# Mutations in an antibody Fv directed at a DUF4397 domain-containing protein

The target is a DUF4397 domain-containing protein from Eubacteriales: MANYSTVYGIVGSVTPFYTTVSDHSCSLLISVNTQTMGQINFVVSPQTFVLEQHTFGQGEPIIGIYDTSVPVPLIYPPQYQAVVLAQNTFGYRAALNYFDEDLLSVDQTMKLNIPSDGSTQVLLVNGQNFAYNPGDHYLFILYMSDSMNPSTEVTPQKIIVFCNSDE

The starting antibody, numbered sequentially along each chain, is: VH: EVQLQQSGAELVKPGASVKLSCTASGFTFTRTYMHWVKQRPEQGLEWIGRIQPGAGETKYDPKFQGKATITADTSSNAAYLQLSSLTSEDTAVYFCARGSRLDDYWGQGTLVTVSS VL: DIVLTQSPASLAVSLGQRATISCRASESLVKEEIVKLHWYQQKPGQPPKLLIYRGSILASGIPTRFSGSGSRTDFTLTINPVEADDVATYYCQQNLNGRSAFGGGTKLEIK

Structure prediction before any mutation:
């Protein structure tokens, strides 16, 4: 079972990330300065989903998501494999979780509301519109902190649907 | 504010067809599932099938293949159940319901009476 | 096709006692750690009302004397203590893989 954690911070540096067996790399190391965890590093691989294919630079607000079930090196600063990266110019909050067909998260902490007025974008990972019920998928959601006011119900600005392998 | 309003009771003859409606409001009709459920007098609940209105994709219980046809009209936010070749066994209350669990909201039910 | 076998068909219980209703599925009702078995109460002339979802989670506004338990294929609805307002028919329902089915129902009466 995959469990994801969200990190909010400011990009400190963006540098190449090398393996011990190659002198060039398709991976990056992005340092992130956080208020609560100090400095952390994200390894950004070809498998990392980057919202809107944004290119990060020093000083940009960033959201990063990593899988907490994956072992991490015991090094400082902490180093995580990035699953999702997103620019956070507007101070959004984010989550990556599995939602059932009623849009209730598997841990039952969050239920998604998708208004009929079209104010929530529902997209595939390739940026195309997804016109169907996004439930029964892993979803990356982007929402304002005030959209979760004392209940578990959230009205996100954006939902990214991570389709199952048989789709 | 979510509402499912079902059409009124029907009195129909054996061999005829009937089309029931369920009009939805207060939610995104194209991104939900709409279900139909049959309940004969003093009998249990039988799931007929469901539609995903945005795609028009349907699934049916095998017992209702050829008997029931579920459609939706996204411009009027309505789901429909058509029953063909009616017999006395089709005399029942028919419910529509929203959601995958049938757990969000149910319509009030529509009585169909098949009588000679 | 997933078959739900619900037992007993009817049940008479004294006020203040425990009622236990069983539902057994022909195959596992768990997908991505989500249990796809739910319990409904229906009183005459009314649509069904959700009691328990995902096997064990109490629906909003339902008293704690209702509880659900079970695993994979074998599920139980418990009412303890039974009150007069609980006279109704109870159904289990599964919604695995975009389909649905109901159990045969259990009519609860007061002795």

All structures and binding changes described here are computational predictions, not experimental observations.

## Trial 1: VH R31Y, Y33K and R101Y

The first trial combines R31Y and Y33K in CDR-H1 with R101Y in CDR-H3. The old residues have no assignable contacts, because the model cannot place the starting antibody reliably.

Predicted affinity rises, and all three mutations are kept. VH Y31 rests against target I114, V122 and Y132, and its backbone hydrogen-bonds to N133. VH K33 forms a salt bridge with target E101, while the VH Y101 backbone bonds to target D102. Matching hydrophobic and charged surfaces probably helps, though no single mutation can be credited.

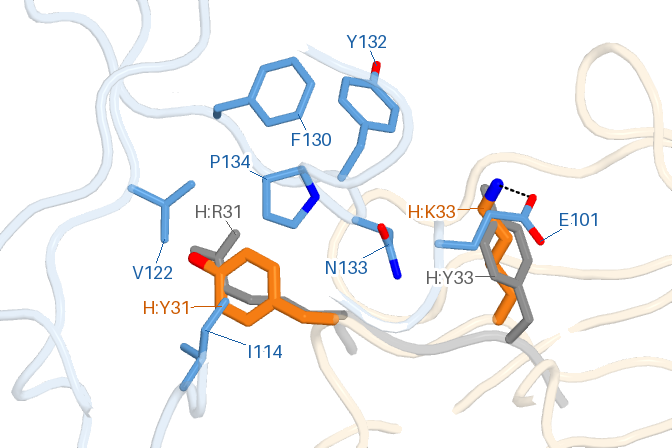
VH R31Y and Y33K near target E101, I114, V122 and Y132, with old side chains gray, new ones orange and target residues blue. The close-ups each come from a single predicted structure, whose polar contacts are dashed; the text counts only contacts that most of the models share.

## Trial 2: VH Y31T

Threonine replaces the tyrosine lying against target I114, V122 and Y132. Computed binding goes down sharply, and no reliable complex emerges. Threonine is probably too short to cover this hydrophobic patch.

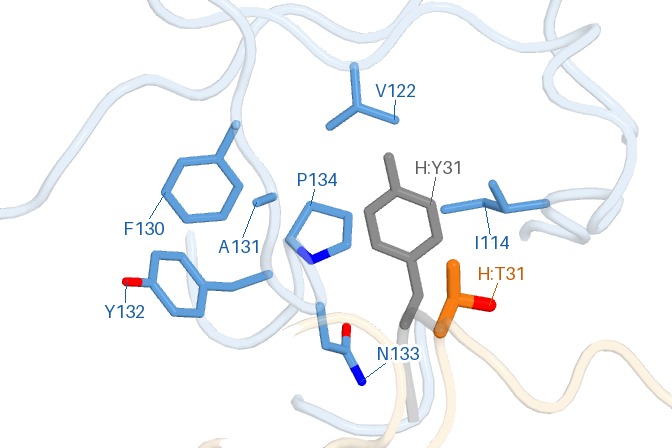
VH Y31T with target I114, V122 and Y132.

## Trial 3: VH T28I

VH T28, in CDR-H1, touches target I114, P115 and S116 and hydrogen-bonds to the I114 backbone. Isoleucine here is predicted to be very harmful, leaving the antibody's placement uncertain. A larger, nonpolar side chain may fit poorly so close to the target backbone.

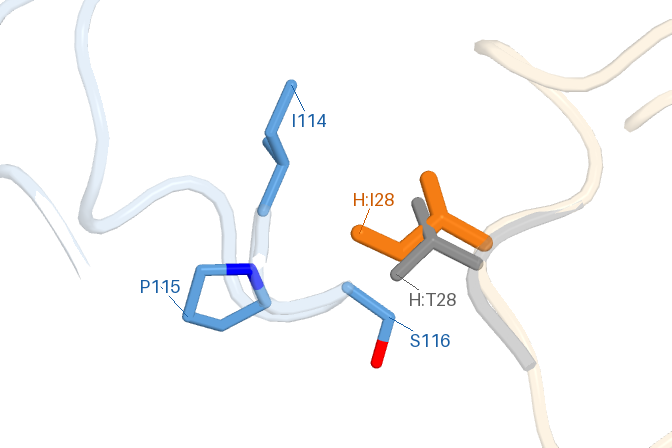
VH T28I with target I114, P115 and S116.

## Trial 4: VH T28I and VL K36R

The same isoleucine is paired with arginine at VL K36, a CDR-L1 residue salt-bridged to target D136. Predicted affinity is far lower than for the best design so far, again without a dependable structure. T28I alone has this effect, so the trial says little about arginine.

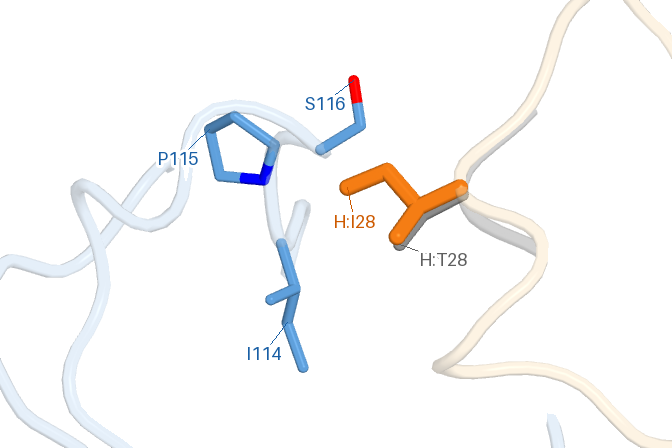
VH T28I, laid onto the earlier design's pose, with target I114, P115 and S116.

## Trial 5: VH G54V

Valine replaces a CDR-H2 glycine that only grazes target A131. The variant is much less likely to bind, by the model, and has no settled orientation. The loop may need glycine's backbone flexibility, which so faint a contact would not reveal.

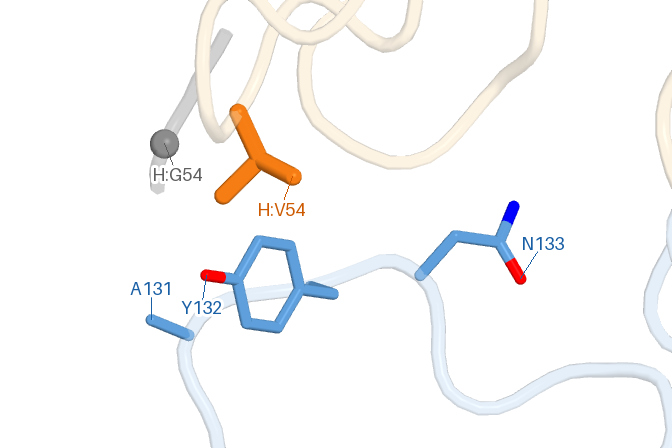
VH G54V with target A131, Y132 and N133.

## Trial 6: VH Y31H and VL N95D

Histidine takes tyrosine's place on the target's I114–V122 patch, and aspartate replaces VL N95, which hydrogen-bonds from CDR-L3 to target E101. Predicted affinity falls steeply, and the binding mode becomes unclear. The smaller, more polar ring may cover the patch poorly, or aspartate may repel E101; the trial cannot separate these effects.

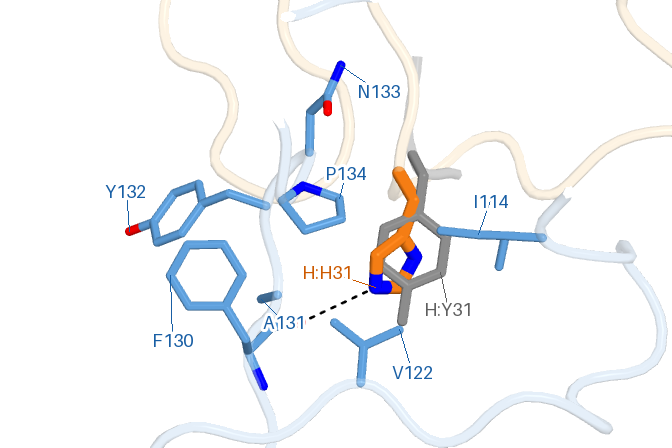
VH Y31H with target I114, V122 and Y132.

## Trial 7: VH T28L and L102A

Leucine replaces the threonine beside target I114–S116, and alanine shortens VH L102, which meets target D102, L104 and K111 from CDR-H3. The pair is predicted to be very harmful and yields no trustworthy complex. Leucine may share isoleucine's difficulty at position 28, although trimming VH L102 could also contribute.

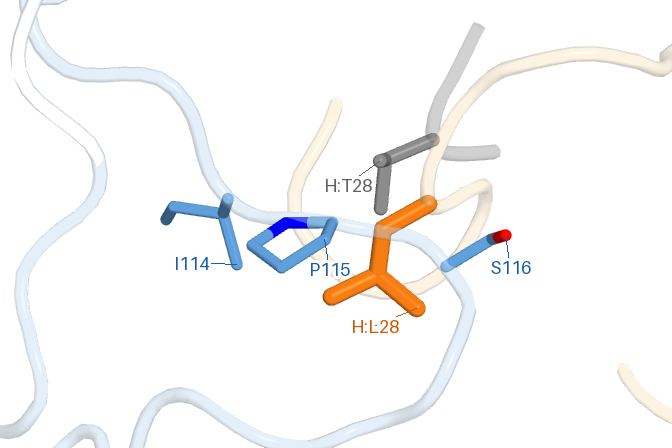
VH T28L with target I114, P115 and S116.

## Trial 8: VH Y31R

The tyrosine against target I114, V122 and Y132 reverts to the original arginine. Computed binding goes down. Arginine still reaches V122 and hydrogen-bonds to the F130 and Y132 backbones, but loses I114. Contact also lapses between VH K33 and target N133, and between VH A55 and target A131. The new bonds apparently cannot replace the ring's packing, which supports a contribution from R31Y in the first trial.

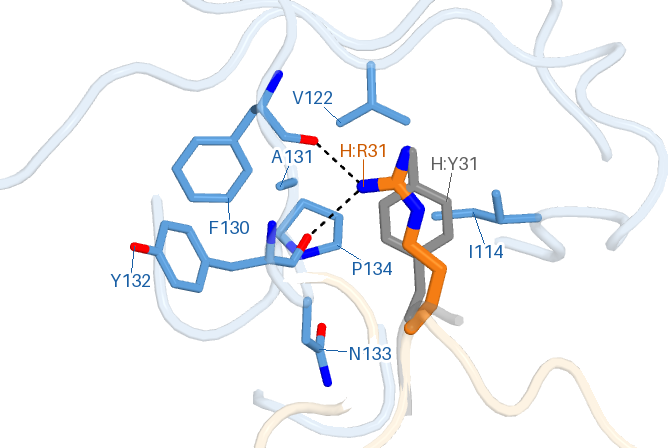
VH Y31R with target I114, V122, F130 and Y132.

## Trial 9: VH E57V

VH E57, in CDR-H2, lies against target Y132. With valine there, predicted affinity is much lower, and the model finds no convincing arrangement. Glutamate's length or polarity may matter, but this contact alone does not explain so large a loss.

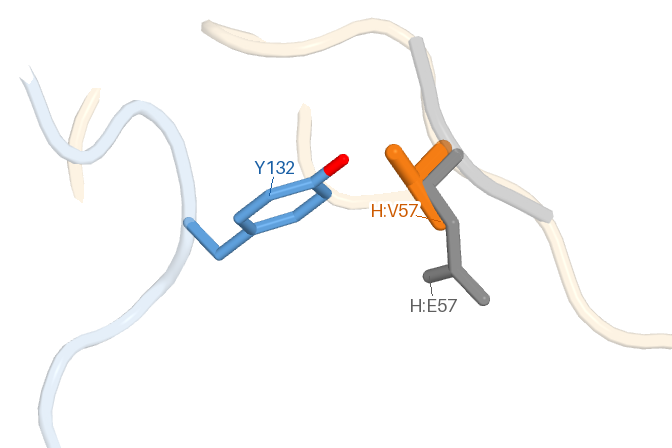
VH E57V, laid onto the earlier design's pose, with target Y132.

## Trial 10: VH T28S and VL Y53F

Serine replaces the threonine that bonds to the target I114 backbone and touches P115 and S116. Phenylalanine replaces VL Y53, a framework residue without steady target contact.

Predicted affinity rises, and both mutations enter the best design so far. VH S28 touches only I114, without the hydrogen bond, and VL F53 brushes target L104. VH Y31 exchanges target Y132 for P134, while VH A55 gains a backbone-to-backbone bond with target A131. Either mutation could be responsible, but position 28 seems to need small size more than its hydrogen bond.

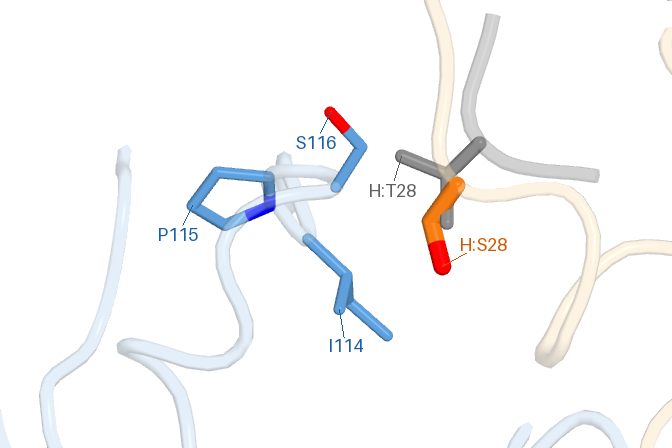
VH T28S with target I114, P115 and S116.

## Trial 11: VH L102T

Threonine replaces the leucine against target D102, L104 and K111. Computed binding is essentially unchanged, and leucine stays. Threonine keeps contact with D102, bonds to it through its own backbone and hydrogen-bonds to K111, but loses L104. Polar gains plausibly offset the lost hydrophobic contact.

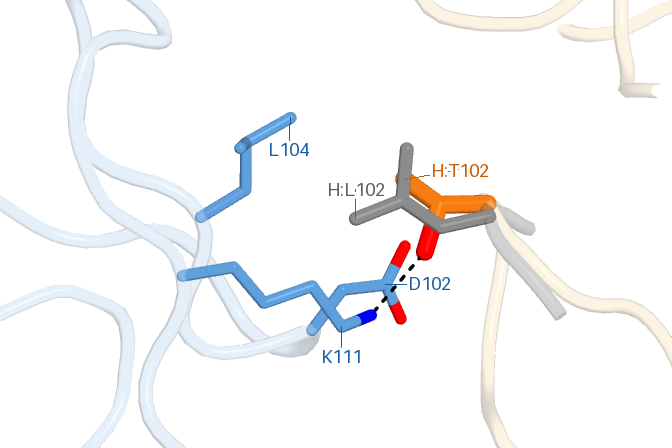
VH L102T with target D102, L104 and K111.

## Trial 12: VL I57T

VL I57, in CDR-L2, makes only glancing contact with target Q108. Threonine is predicted to be helpful and is retained. It hydrogen-bonds to Q108, while VH S100 gains a hydrogen bond to target E101. A hydroxyl probably suits the glutamine amide better than a hydrocarbon does.

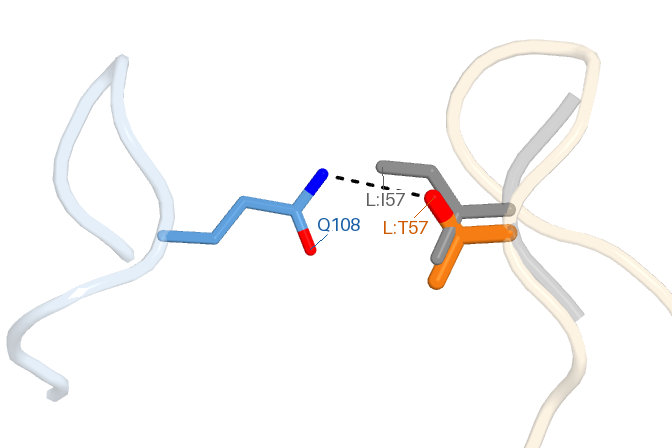
VL I57T with target Q108.

## Trial 13: VH Y31W, G54L and S100N

This trial enlarges VH Y31, against target I114, V122 and P134; VH G54, beside target A131; and VH S100, bonded to target E101 and D102.

Predicted affinity falls greatly, although contacts persist. VH W31 covers target I114, V122 and Y132, and VH L54 meets A131. VH N100 contacts target D102 but not E101, and VH A55 loses its backbone bond to A131. Added bulk may disturb the loops, but no mutation can be singled out.

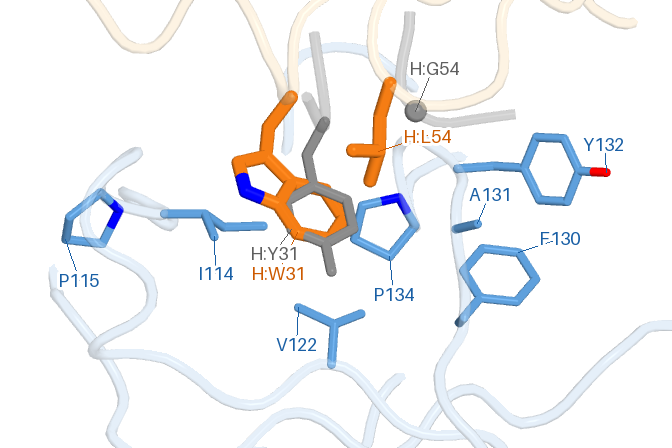
VH Y31W and G54L with target I114, V122, A131 and Y132.

## Trial 14: VL K36R

Arginine, this time alone, replaces the lysine salt-bridged to target D136. Computed binding goes up, and the mutation is kept. The salt bridge remains, so the contacts do not explain the gain; the guanidinium group may engage the carboxylate more favorably. The loss in trial 4 therefore probably reflects T28I.

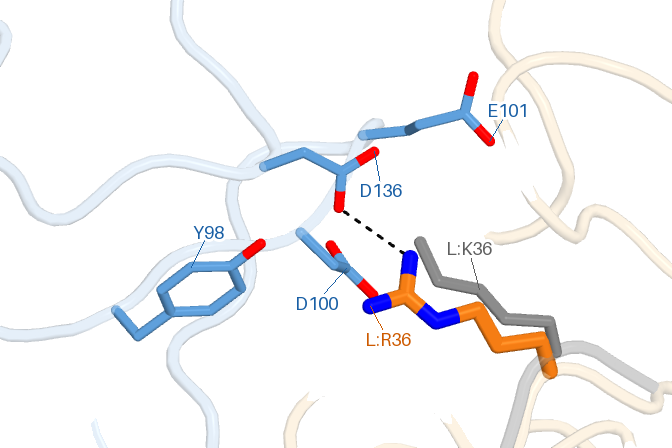
VL K36R with target Y98, D100, E101 and D136.

## The final design and the target's preferences

The best design overall carries VH T28S, R31Y, Y33K and R101Y with VL K36R, Y53F and I57T. Its predicted affinity is far higher than at the start, and its interface is modelled with confidence.

Its sequence is: VH: EVQLQQSGAELVKPGASVKLSCTASGFSFTYTKMHWVKQRPEQGLEWIGRIQPGAGETKYDPKFQGKATITADTSSNAAYLQLSSLTSEDTAVYFCARGSYLDDYWGQGTLVTVSS VL: DIVLTQSPASLAVSLGQRATISCRASESLVKEEIVRLHWYQQKPGQPPKLLIFRGSTLASGIPTRFSGSGSRTDFTLTINPVEADDVATYYCQQNLNGRSAFGGGTKLEIK

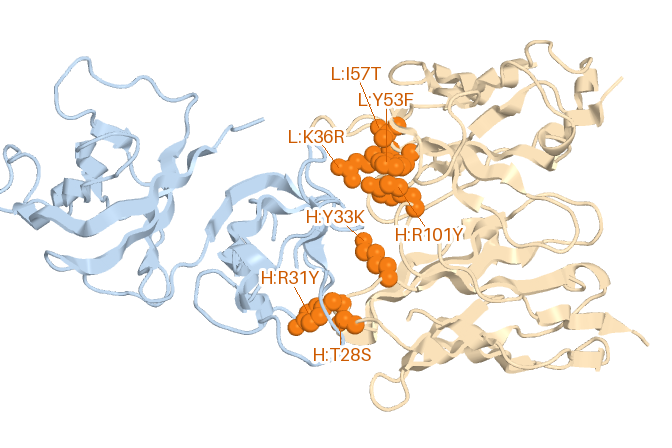
The final complex, with the target pale blue, the antibody pale orange and side chains that differ from the start as orange spheres.

The predictions favor tyrosine at VH 31 against target I114, V122 and P134, with a small residue at VH 28 alongside. VH Q52, A55 and E57 line target A131–N133.

The target's acidic residues favor positive charges and hydrogen-bond donors. VH K33, VH S100 and VL N95 engage E101, VL R36 pairs with D136, and VL R54, never varied, pairs with D100. The CDR-H3 backbone bonds to target D102, and VH D103 pairs with target K111. Threonine at VL 57 suits target Q108, while VH 102 accepts leucine or threonine.

The predictions argue against threonine or arginine at VH 31, larger hydrophobic residues at VH 28, and valine at VH 54 or 57. VH Y31H, Y31W, G54L, S100N, L102A and VL N95D also warrant caution, though they appear only in unfavorable combinations.